# Design review of a nanobody against a DUF2383 domain-containing protein

The starting design was a 119-residue nanobody modelled on a largely helical surface of a DUF2383 domain-containing protein from Sphingobacteriaceae. All structures and effects on binding described here were predicted by computer, not measured in a laboratory.

Target sequence: MNAHQEAEFLFLRKWCVAVIDAIYSHNTTHTELINLRKQAFEEETKAKYLEQATPGTYLKGLRQAYNEINAIALNAPDQLLKELNNTLFTEFGKDLSTCSSDMSSGVEQIINRGKIINDEEFGLIEQKVSDISQIDANSSKIQTLNKLLATYYLLNRE

Starting design: QVQLVESGGGLVQAGGSLRLSCAASGYTSSIQEMGWYRQAPGKERELVAGISLFFGLTYYADSVKGRFTISRDNAKNTVYLQMNSLKPEDTAVYYCAASLGWFSLEFYWGQGTQVTVSS

A model of the two together, with the target as the first chain:
Amino acid sequence: MNAHQEAEFLFLRKWCVAVIDAIYSHNTTHTELINLRKQAFEEETKAKYLEQATPGTYLKGLRQAYNEINAIALNAPDQLLKELNNTLFTEFGKDLSTCSSDMSSGVEQIINRGKIINDEEFGLIEQKVSDISQIDANSSKIQTLNKLLATYYLLNRE
Amino acid sequence: QVQLVESGGGLVQAGGSLRLSCAASGYTSSIQEMGWYRQAPGKERELVAGISLFFGLTYYADSVKGRFTISRDNAKNTVYLQMNSLKPEDTAVYYCAASLGWFSLEFYWGQGTQVTVSS
């Protein structure tokens, strides 16, 4: 990896670990799983991955993980989100507000259109429901998204 | 919806081997991680092994490291758990799980397969 790629790796690691720790700090039933998943950002994991793949492919995967954890965090209760954004801004000079428009564009496009048109879009909405339910299983947004999923399923049943 | 179909469980003598399989079907393009959990009587369900489909990273609980190997079929959303040097304490119902994201705590689950290791 070149110096630019190493700098990006270090940023992604520090940011994602901080976000994971903030949004899962009270989750005692999944502590082992959360810790195992953080292993993707460890130097040993990077070293093993680079034996079989390029730095570019590795960083692409970490960027996907970054986008996913940010999407989950954006559904946090307002007070937790404010505290997290203060922490992120203090450490990194930016926060989750710079992420929201870029990360939500595919999901927001589907919601605005009012229907799912393919399997890729179905997967995006399923992921959004999962993200919301991990923080607030009773969110009214889940009902809206489930209507989109159900309509697509009925129109595309085998 | 994702459906997970498990196979390969059964009864085996201590020291023996078993190979579990889990095939995912349905809307599988969004699956990011698959894995195996187990639940022994009177215990909570615990993570045994996992695999990231994108990174090819594998995870193992300490109790199974060196004995169990998770792998995948690159052409399919199918994962395998090779269980060697089985011990009576490995006796449990083994569940396949699939996650749509790296950090999702919401899983699709199989119905489970019994593994019984006799001494």

Numbering runs sequentially along each chain rather than by an antibody scheme, and all edits were to the binder.

In the binder's CDR3 loop, F103 sat among target I20, R37, F41, A65 and I69, and the backbone of residues 102 to 104 hydrogen-bonded to target R37. That arginine also formed a salt bridge with E33 of CDR1. From CDR2, F54 and F55 lay against a patch around target Y58 and G61, while binder L47, Y59 and F107 covered target L33 and L36.

1. S104H replaced a CDR3 serine that hydrogen-bonded to target S130 and, through its backbone, to target R37. Neither the variant nor the starting design was clearly the better predicted binder, so the start remained the running best. The histidine kept a bond to target S130, added one to D131 and rested against I72 and Q134. Backbone bonds from binder positions 103 and 104 to target R37 were lost while binder W102 engaged it more, so gains and losses may have cancelled.

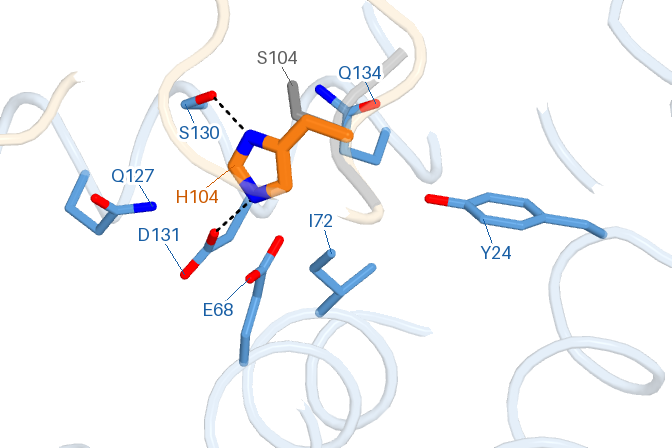
S104H near target I72, S130, D131 and Q134, with the old side chain in gray, the new one in orange and target residues in blue. Dashes in these pictures mark polar contacts in a single prediction; the text goes by what most predictions agree on, which may be fewer bonds.

2. S52L+E106D changed a CDR2 serine with no consistent target contact and a CDR3 glutamate lying against target S130. The pair boosted predicted binding and became the running best. Binder L52 now leaned on target R37, while binder D106 only grazed target S130, S133 and Q134. Leucine can cover the hydrocarbon part of an arginine, a plausible source of the gain, though this trial did not separate the edits.

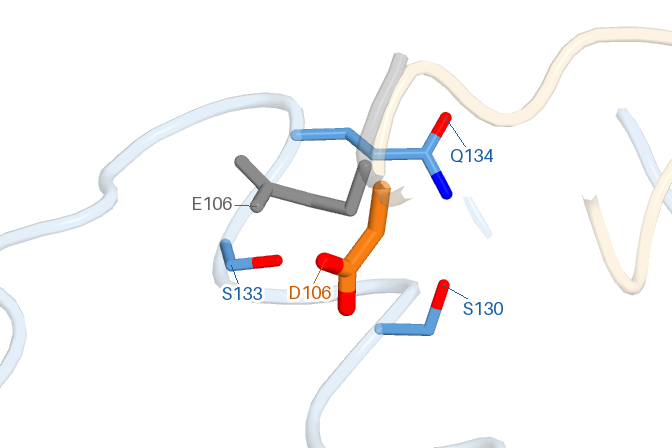
E106D beside target S130, S133 and Q134.

3. E33D+L57P+W102R+S104T altered three residues bonded to target R37, along with binder L57, which touched target Q39 and A40. Binder W102 also lay over target G61 and A65. The variant behaved as a severely compromised binder in the prediction and was dropped. It could not be placed reliably on the target, so its contacts gave no explanation. One possibility is that the new arginine was poorly suited to a nonpolar patch near the positive charge of target R37.

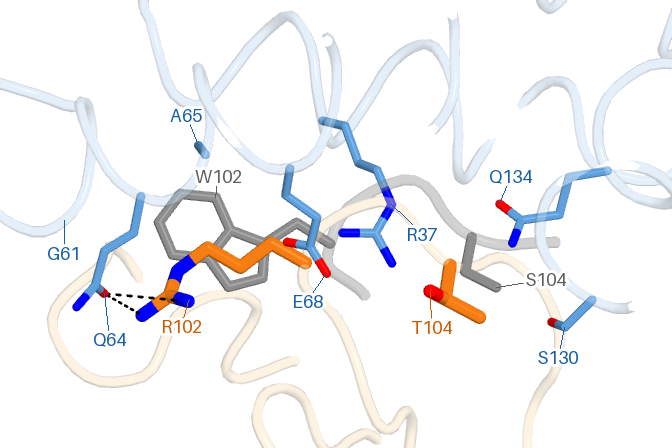
W102R+S104T with target R37, G61, A65, E68, S130 and Q134.

4. L52S+Y59M removed the leucine on target R37 and replaced a CDR2 tyrosine that covered target L33 and L36. The variant showed reduced predicted binding and was not kept. Binder S52 again had no lasting contact, and binder M59 met target E32 and L36. Uncovering the arginine, losing the aromatic ring, or both could have been responsible.

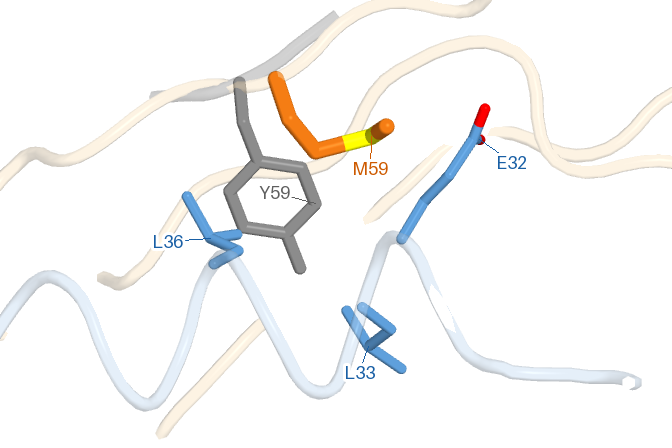
Y59M beside target E32, L33 and L36.

5. F55Y+S99R changed a phenylalanine seated among target A40, T45, Y58 and L62, and a serine at the edge of target R37. The complex was predicted to be much looser than with the running best, which stayed in place. No dependable pose emerged. Burying a hydroxyl in a mostly nonpolar site could be costly, as could bringing a positive charge toward target R37, but neither edit was tested alone.

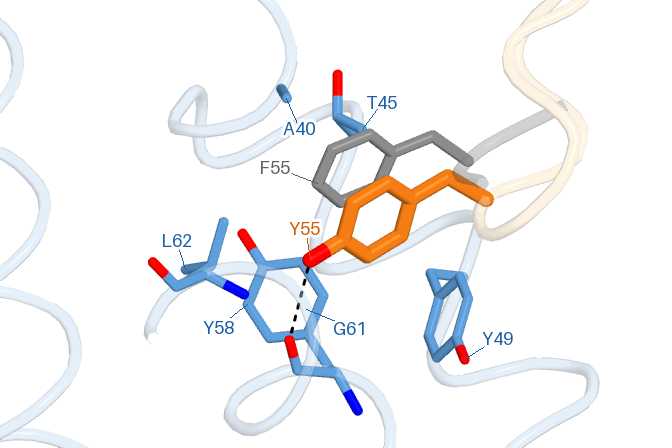
F55Y among target A40, T45, Y49, Y58, G61 and L62.

6. W102D+S104Y replaced the tryptophan over target G61 and A65 and the serine then bonded to target R37 and Q134. Of the two designs, the running best was the better predicted binder. The variant shifted on the target, and both edited positions lost their backbone bonds to target R37. The backbone of binder D102 bonded to target Y24 instead, binder Y104 only brushed target N27, and binder F103 left target I20. The pair probably unseated CDR3, perhaps because aspartate could not replace a broad ring surface.

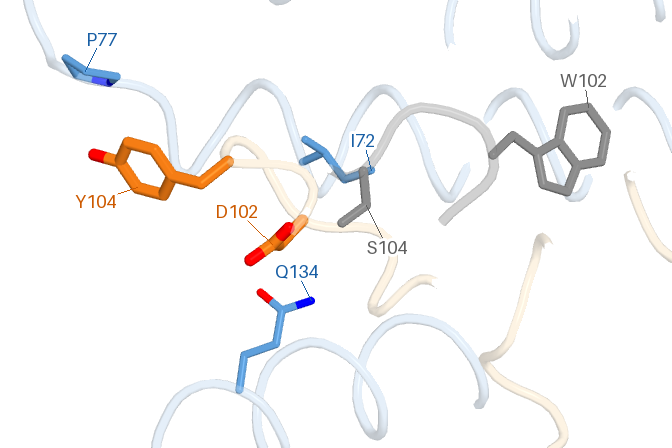
W102D+S104Y near target I72, P77 and Q134, with the old binder laid onto the new pose.

7. E33D+L57P+W102Y+F107L changed, respectively, the salt bridge partner of target R37 and the residues lying on target Q39 and A40, on G61 and A65, and on L33. Together the edits greatly boosted predicted binding, and all four entered the running best. Binder D33 kept the salt bridge, binder P57 met target Q39 and T45, and binder L107 stayed on target L33. Binder Y102 preserved the backbone bonds to target R37 and E68 while resting on Q64 and A65. Each new side chain was smaller, which may have allowed a closer fit, but no single edit could be credited. E33D and L57P had also appeared in trial 3, casting suspicion on W102R or S104T there.

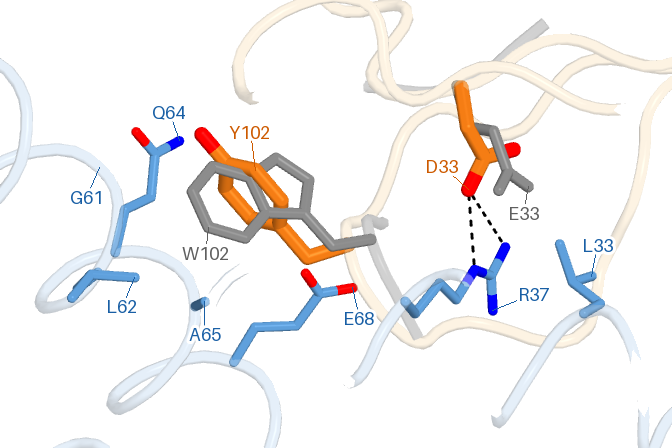
W102Y+E33D with target L33, R37, Q64, A65 and E68.

8. S104G removed the side chain of a residue whose backbone bonded to target R37. The variant was modelled as a much poorer binder and was set aside. The glycine lost that bond and scarcely reached the arginine. Histidine had lost the same bond in trial 1 without a clear penalty, so the cause may instead have been the flexibility that glycine adds to a loop.

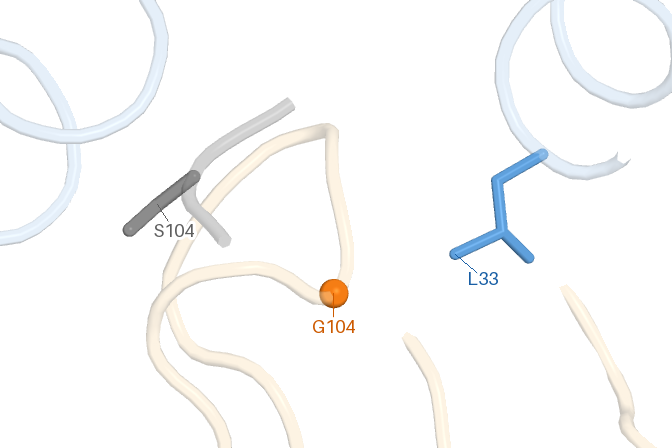
S104G with target L33, the old binder laid onto the new pose.

9. Y59N replaced the tyrosine that now lay across target E32 and L36. The variant showed sharply reduced predicted binding, and the tyrosine stayed. Asparagine reached only target L36, and the binder's framework residue L47 lost contact with target L33. A short polar side chain probably could not cover this largely hydrophobic stretch of helix as the ring had.

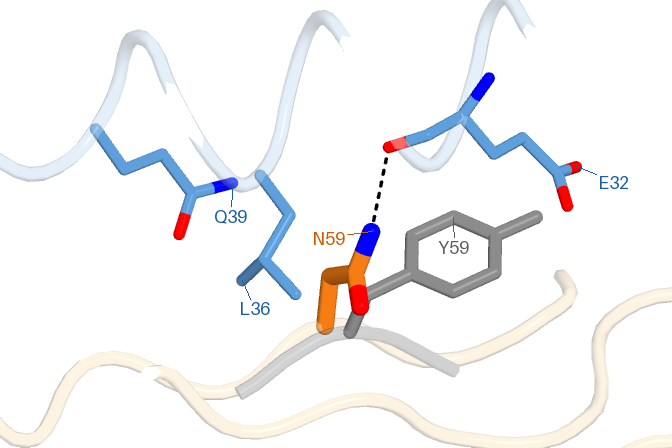
Y59N beside target E32, L36 and Q39.

10. T58I changed a CDR2 threonine in marginal contact with target L36 and Q39. The complex was expected to be looser than with the running best, and the edit was dropped. Isoleucine made the same marginal contacts, while binder Y102 gained contact with target R37 and lost it with Q64. These contacts did not clearly explain the decline.

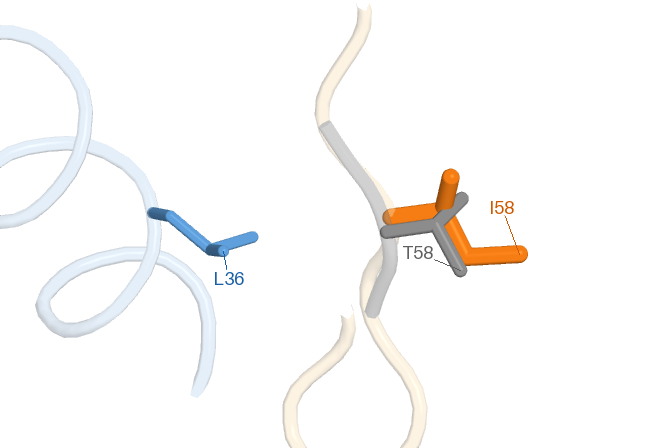
T58I beside target L36.

11. F103E replaced the ring enclosed by target I20, R37, F41, A65 and I69. The running best was by far the better predicted binder of the two. The variant had no trustworthy placement on the target. Most likely glutamate both gave up the hydrophobic packing and resisted burial, a cost that nearby target R37 did not offset.

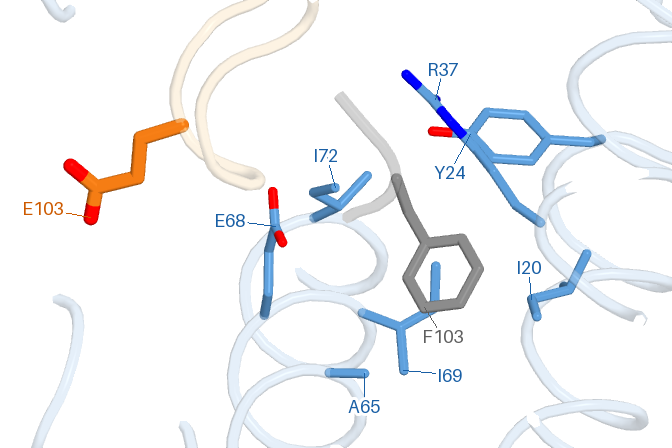
F103E among target I20, Y24, R37, A65, E68 and I69, with the variant laid onto the earlier design's pose.

12. Y102F took the hydroxyl off the ring lying on target Q64 and A65. The edit did not appreciably alter predicted binding, and tyrosine was retained. Phenylalanine kept the same packing and the backbone bonds to target R37 and E68, suggesting that the ring and backbone mattered more than the hydroxyl.

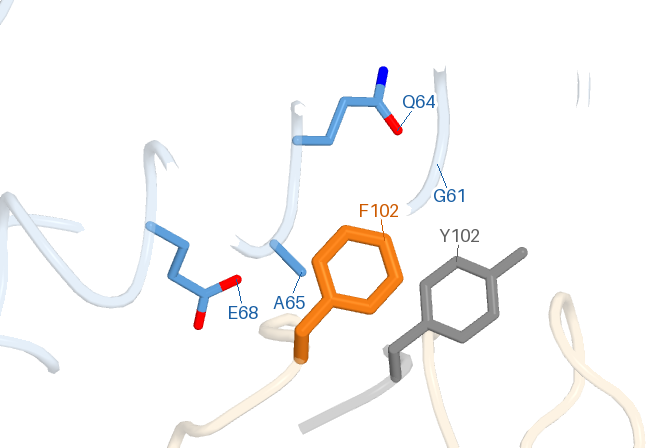
Y102F beside target G61, Q64, A65 and E68.

13. Y102F+D106E repeated that edit and lengthened an aspartate that only skimmed target Q134. In the prediction, the variant behaved as a binder equivalent to the running best and did not replace it. Binder F102 lay against target R37, A40 and A65, and binder E106 hydrogen-bonded to target S133. Either acid seemed acceptable at position 106, pointing indirectly to S52L as the useful edit in trial 2.

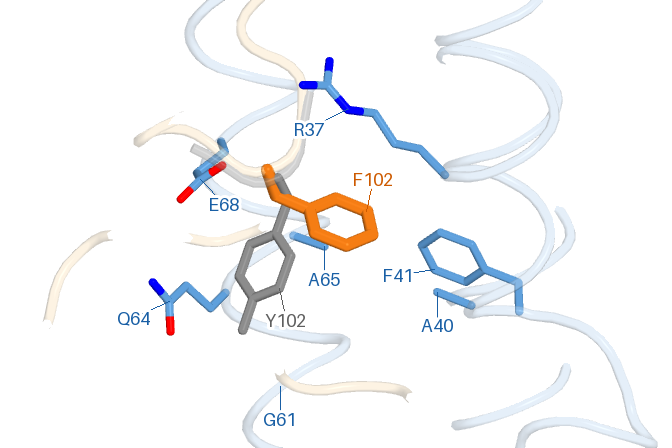
Y102F with target R37, A40, F41, Q64, A65 and E68.

14. Y59L+F103W+S104Y+L105N changed the tyrosine on target E32 and L36, the phenylalanine in the hydrophobic pocket, the serine bonded to target R37, and the leucine on target Y24 and H30. The variant showed greatly reduced computed binding and was discarded. Its pose was too uncertain to interpret. Tryptophan may have overfilled the pocket and asparagine may have sacrificed nonpolar contact, but any of the four edits could have contributed.

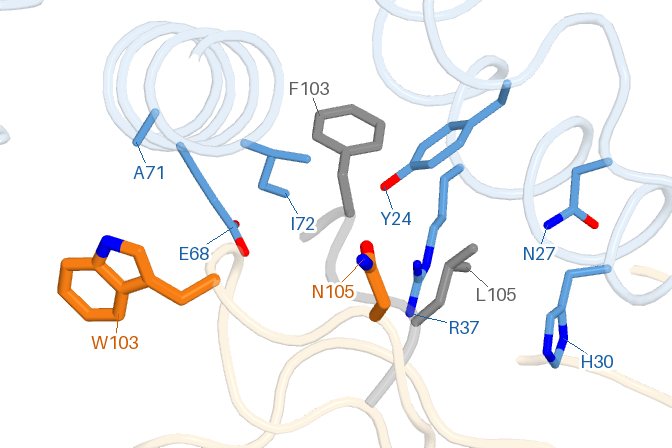
F103W+L105N near target Y24, H30, R37, E68 and I72, with the variant laid onto the earlier design's pose.

15. Q32K changed a CDR1 glutamine that had no regular contact with the target. The complex was predicted to be tighter, and the variant became the running best. Lysine made no steady contact either, although binder Y102 and F103 both gained packing against target E68. An effect on loop shape or a long-range attraction to acidic target residues was possible, but no direct contact explained the gain.

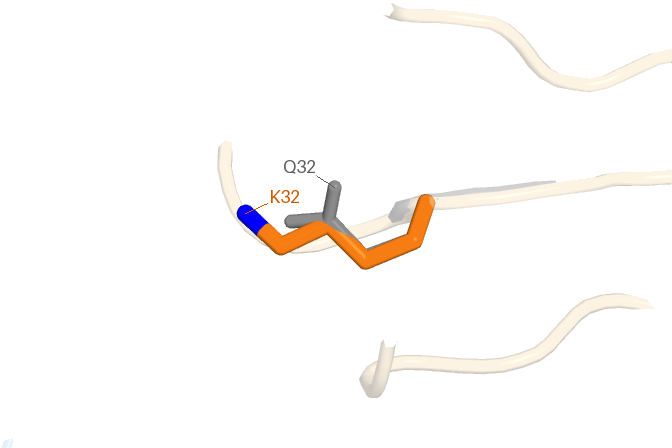
Q32K, with the old binder laid onto the new pose and no target residue close enough to be drawn.

16. Y27K+F55I+F103N+L105F replaced a tyrosine on target D119, a phenylalanine on target A40, Y58, G61 and L62, the pocket phenylalanine, and the leucine on target Y24, H30 and Q134. Of the two designs, the running best was predicted to bind far better. Binder K27 lost target D119, binder I55 no longer reached target G61 or L62, and binder N103 managed only contact with target I69 and a bond to the backbone of A65. Binder F105 spread onto target L33, I34 and R37, evidently without compensating. In light of trial 11, losing the ring at 103 was a likely contributor.

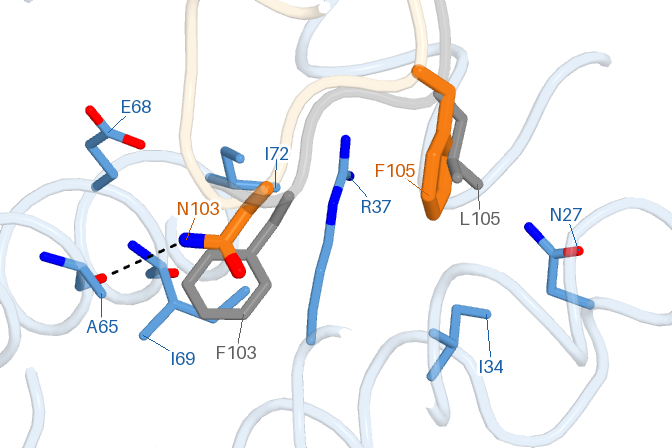
F103N+L105F with target I34, R37, A65, E68 and I69.

17. I51L+Y59M+S104P+Y108E changed an isoleucine just reaching target L36, the tyrosine on target E32 and L36, the serine bonded to target R37 and S130, and a tyrosine bonded to target E126. The variant was modelled as a badly compromised binder and was not carried forward. No reliable arrangement of the complex was found. Proline may have distorted CDR3, and binder E108 may have repelled target E126, but neither effect was isolated.

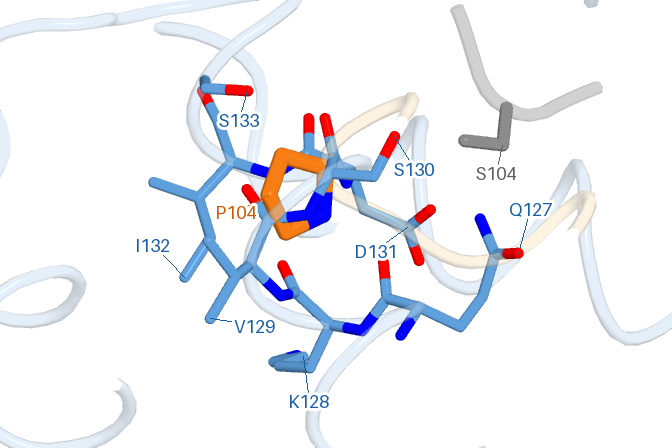
S104P near target Q127, S130, D131 and S133, with the variant laid onto the earlier design's pose.

18. Y27M replaced the CDR1 tyrosine resting on target D119. The variant showed essentially unchanged predicted binding, and the running best stood. Methionine made no persistent contact, so the tyrosine's contact probably contributed little.

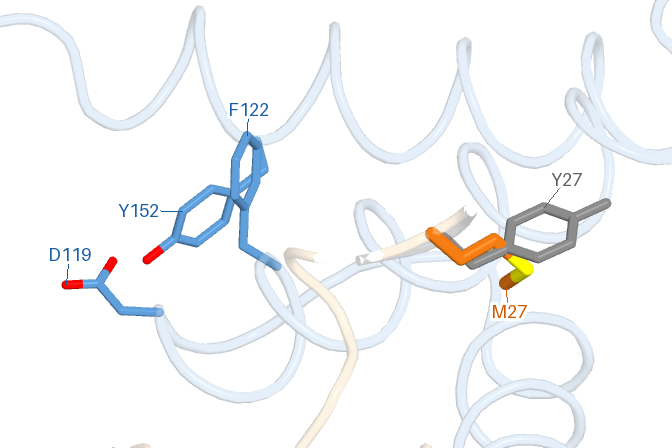
Y27M near target D119, F122 and Y152.

The best design overall came from trial 15 and carried Q32K+E33D+S52L+L57P+W102Y+E106D+F107L. It was predicted to bind far better than the start, with a confidently modelled interface.

Final design: QVQLVESGGGLVQAGGSLRLSCAASGYTSSIKDMGWYRQAPGKERELVAGILLFFGPTYYADSVKGRFTISRDNAKNTVYLQMNSLKPEDTAVYYCAASLGYFSLDLYWGQGTQVTVSS

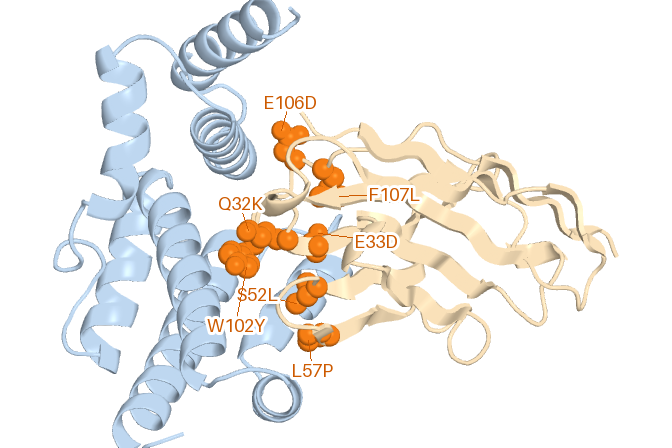
The whole final complex, with the target in pale blue, the binder in pale orange and the side chains that differ from the start as orange spheres.

The predictions favored a binder that surrounded target R37, with an acid at binder position 33, leucine at 52, and backbone hydrogen bonds from 102 to 104. They favored phenylalanine at binder 103 for the pocket lined by target I20, F41, A65 and I69, and either tyrosine or phenylalanine at binder 102. Serine suited binder 104, where histidine was tolerated in the starting design. Around this core, the best design covered nonpolar target surface with binder F55, Y59 and L105, although only Y59 of these was tested alone. Lysine at binder 32 helped without steady contact, while binder D33, P57 and L107 were supported only as part of a group. Binder positions 27 and 106 allowed some latitude.

The clearest binder edits to avoid, on these predictions, were F103E, S104G, Y59N and, less severely, T58I. Charged residues at binder 102 also fared poorly, though only in combinations. In general, the predictions favored keeping charged or short polar side chains away from the target's hydrophobic patches and preserving the shape of CDR3 against target R37.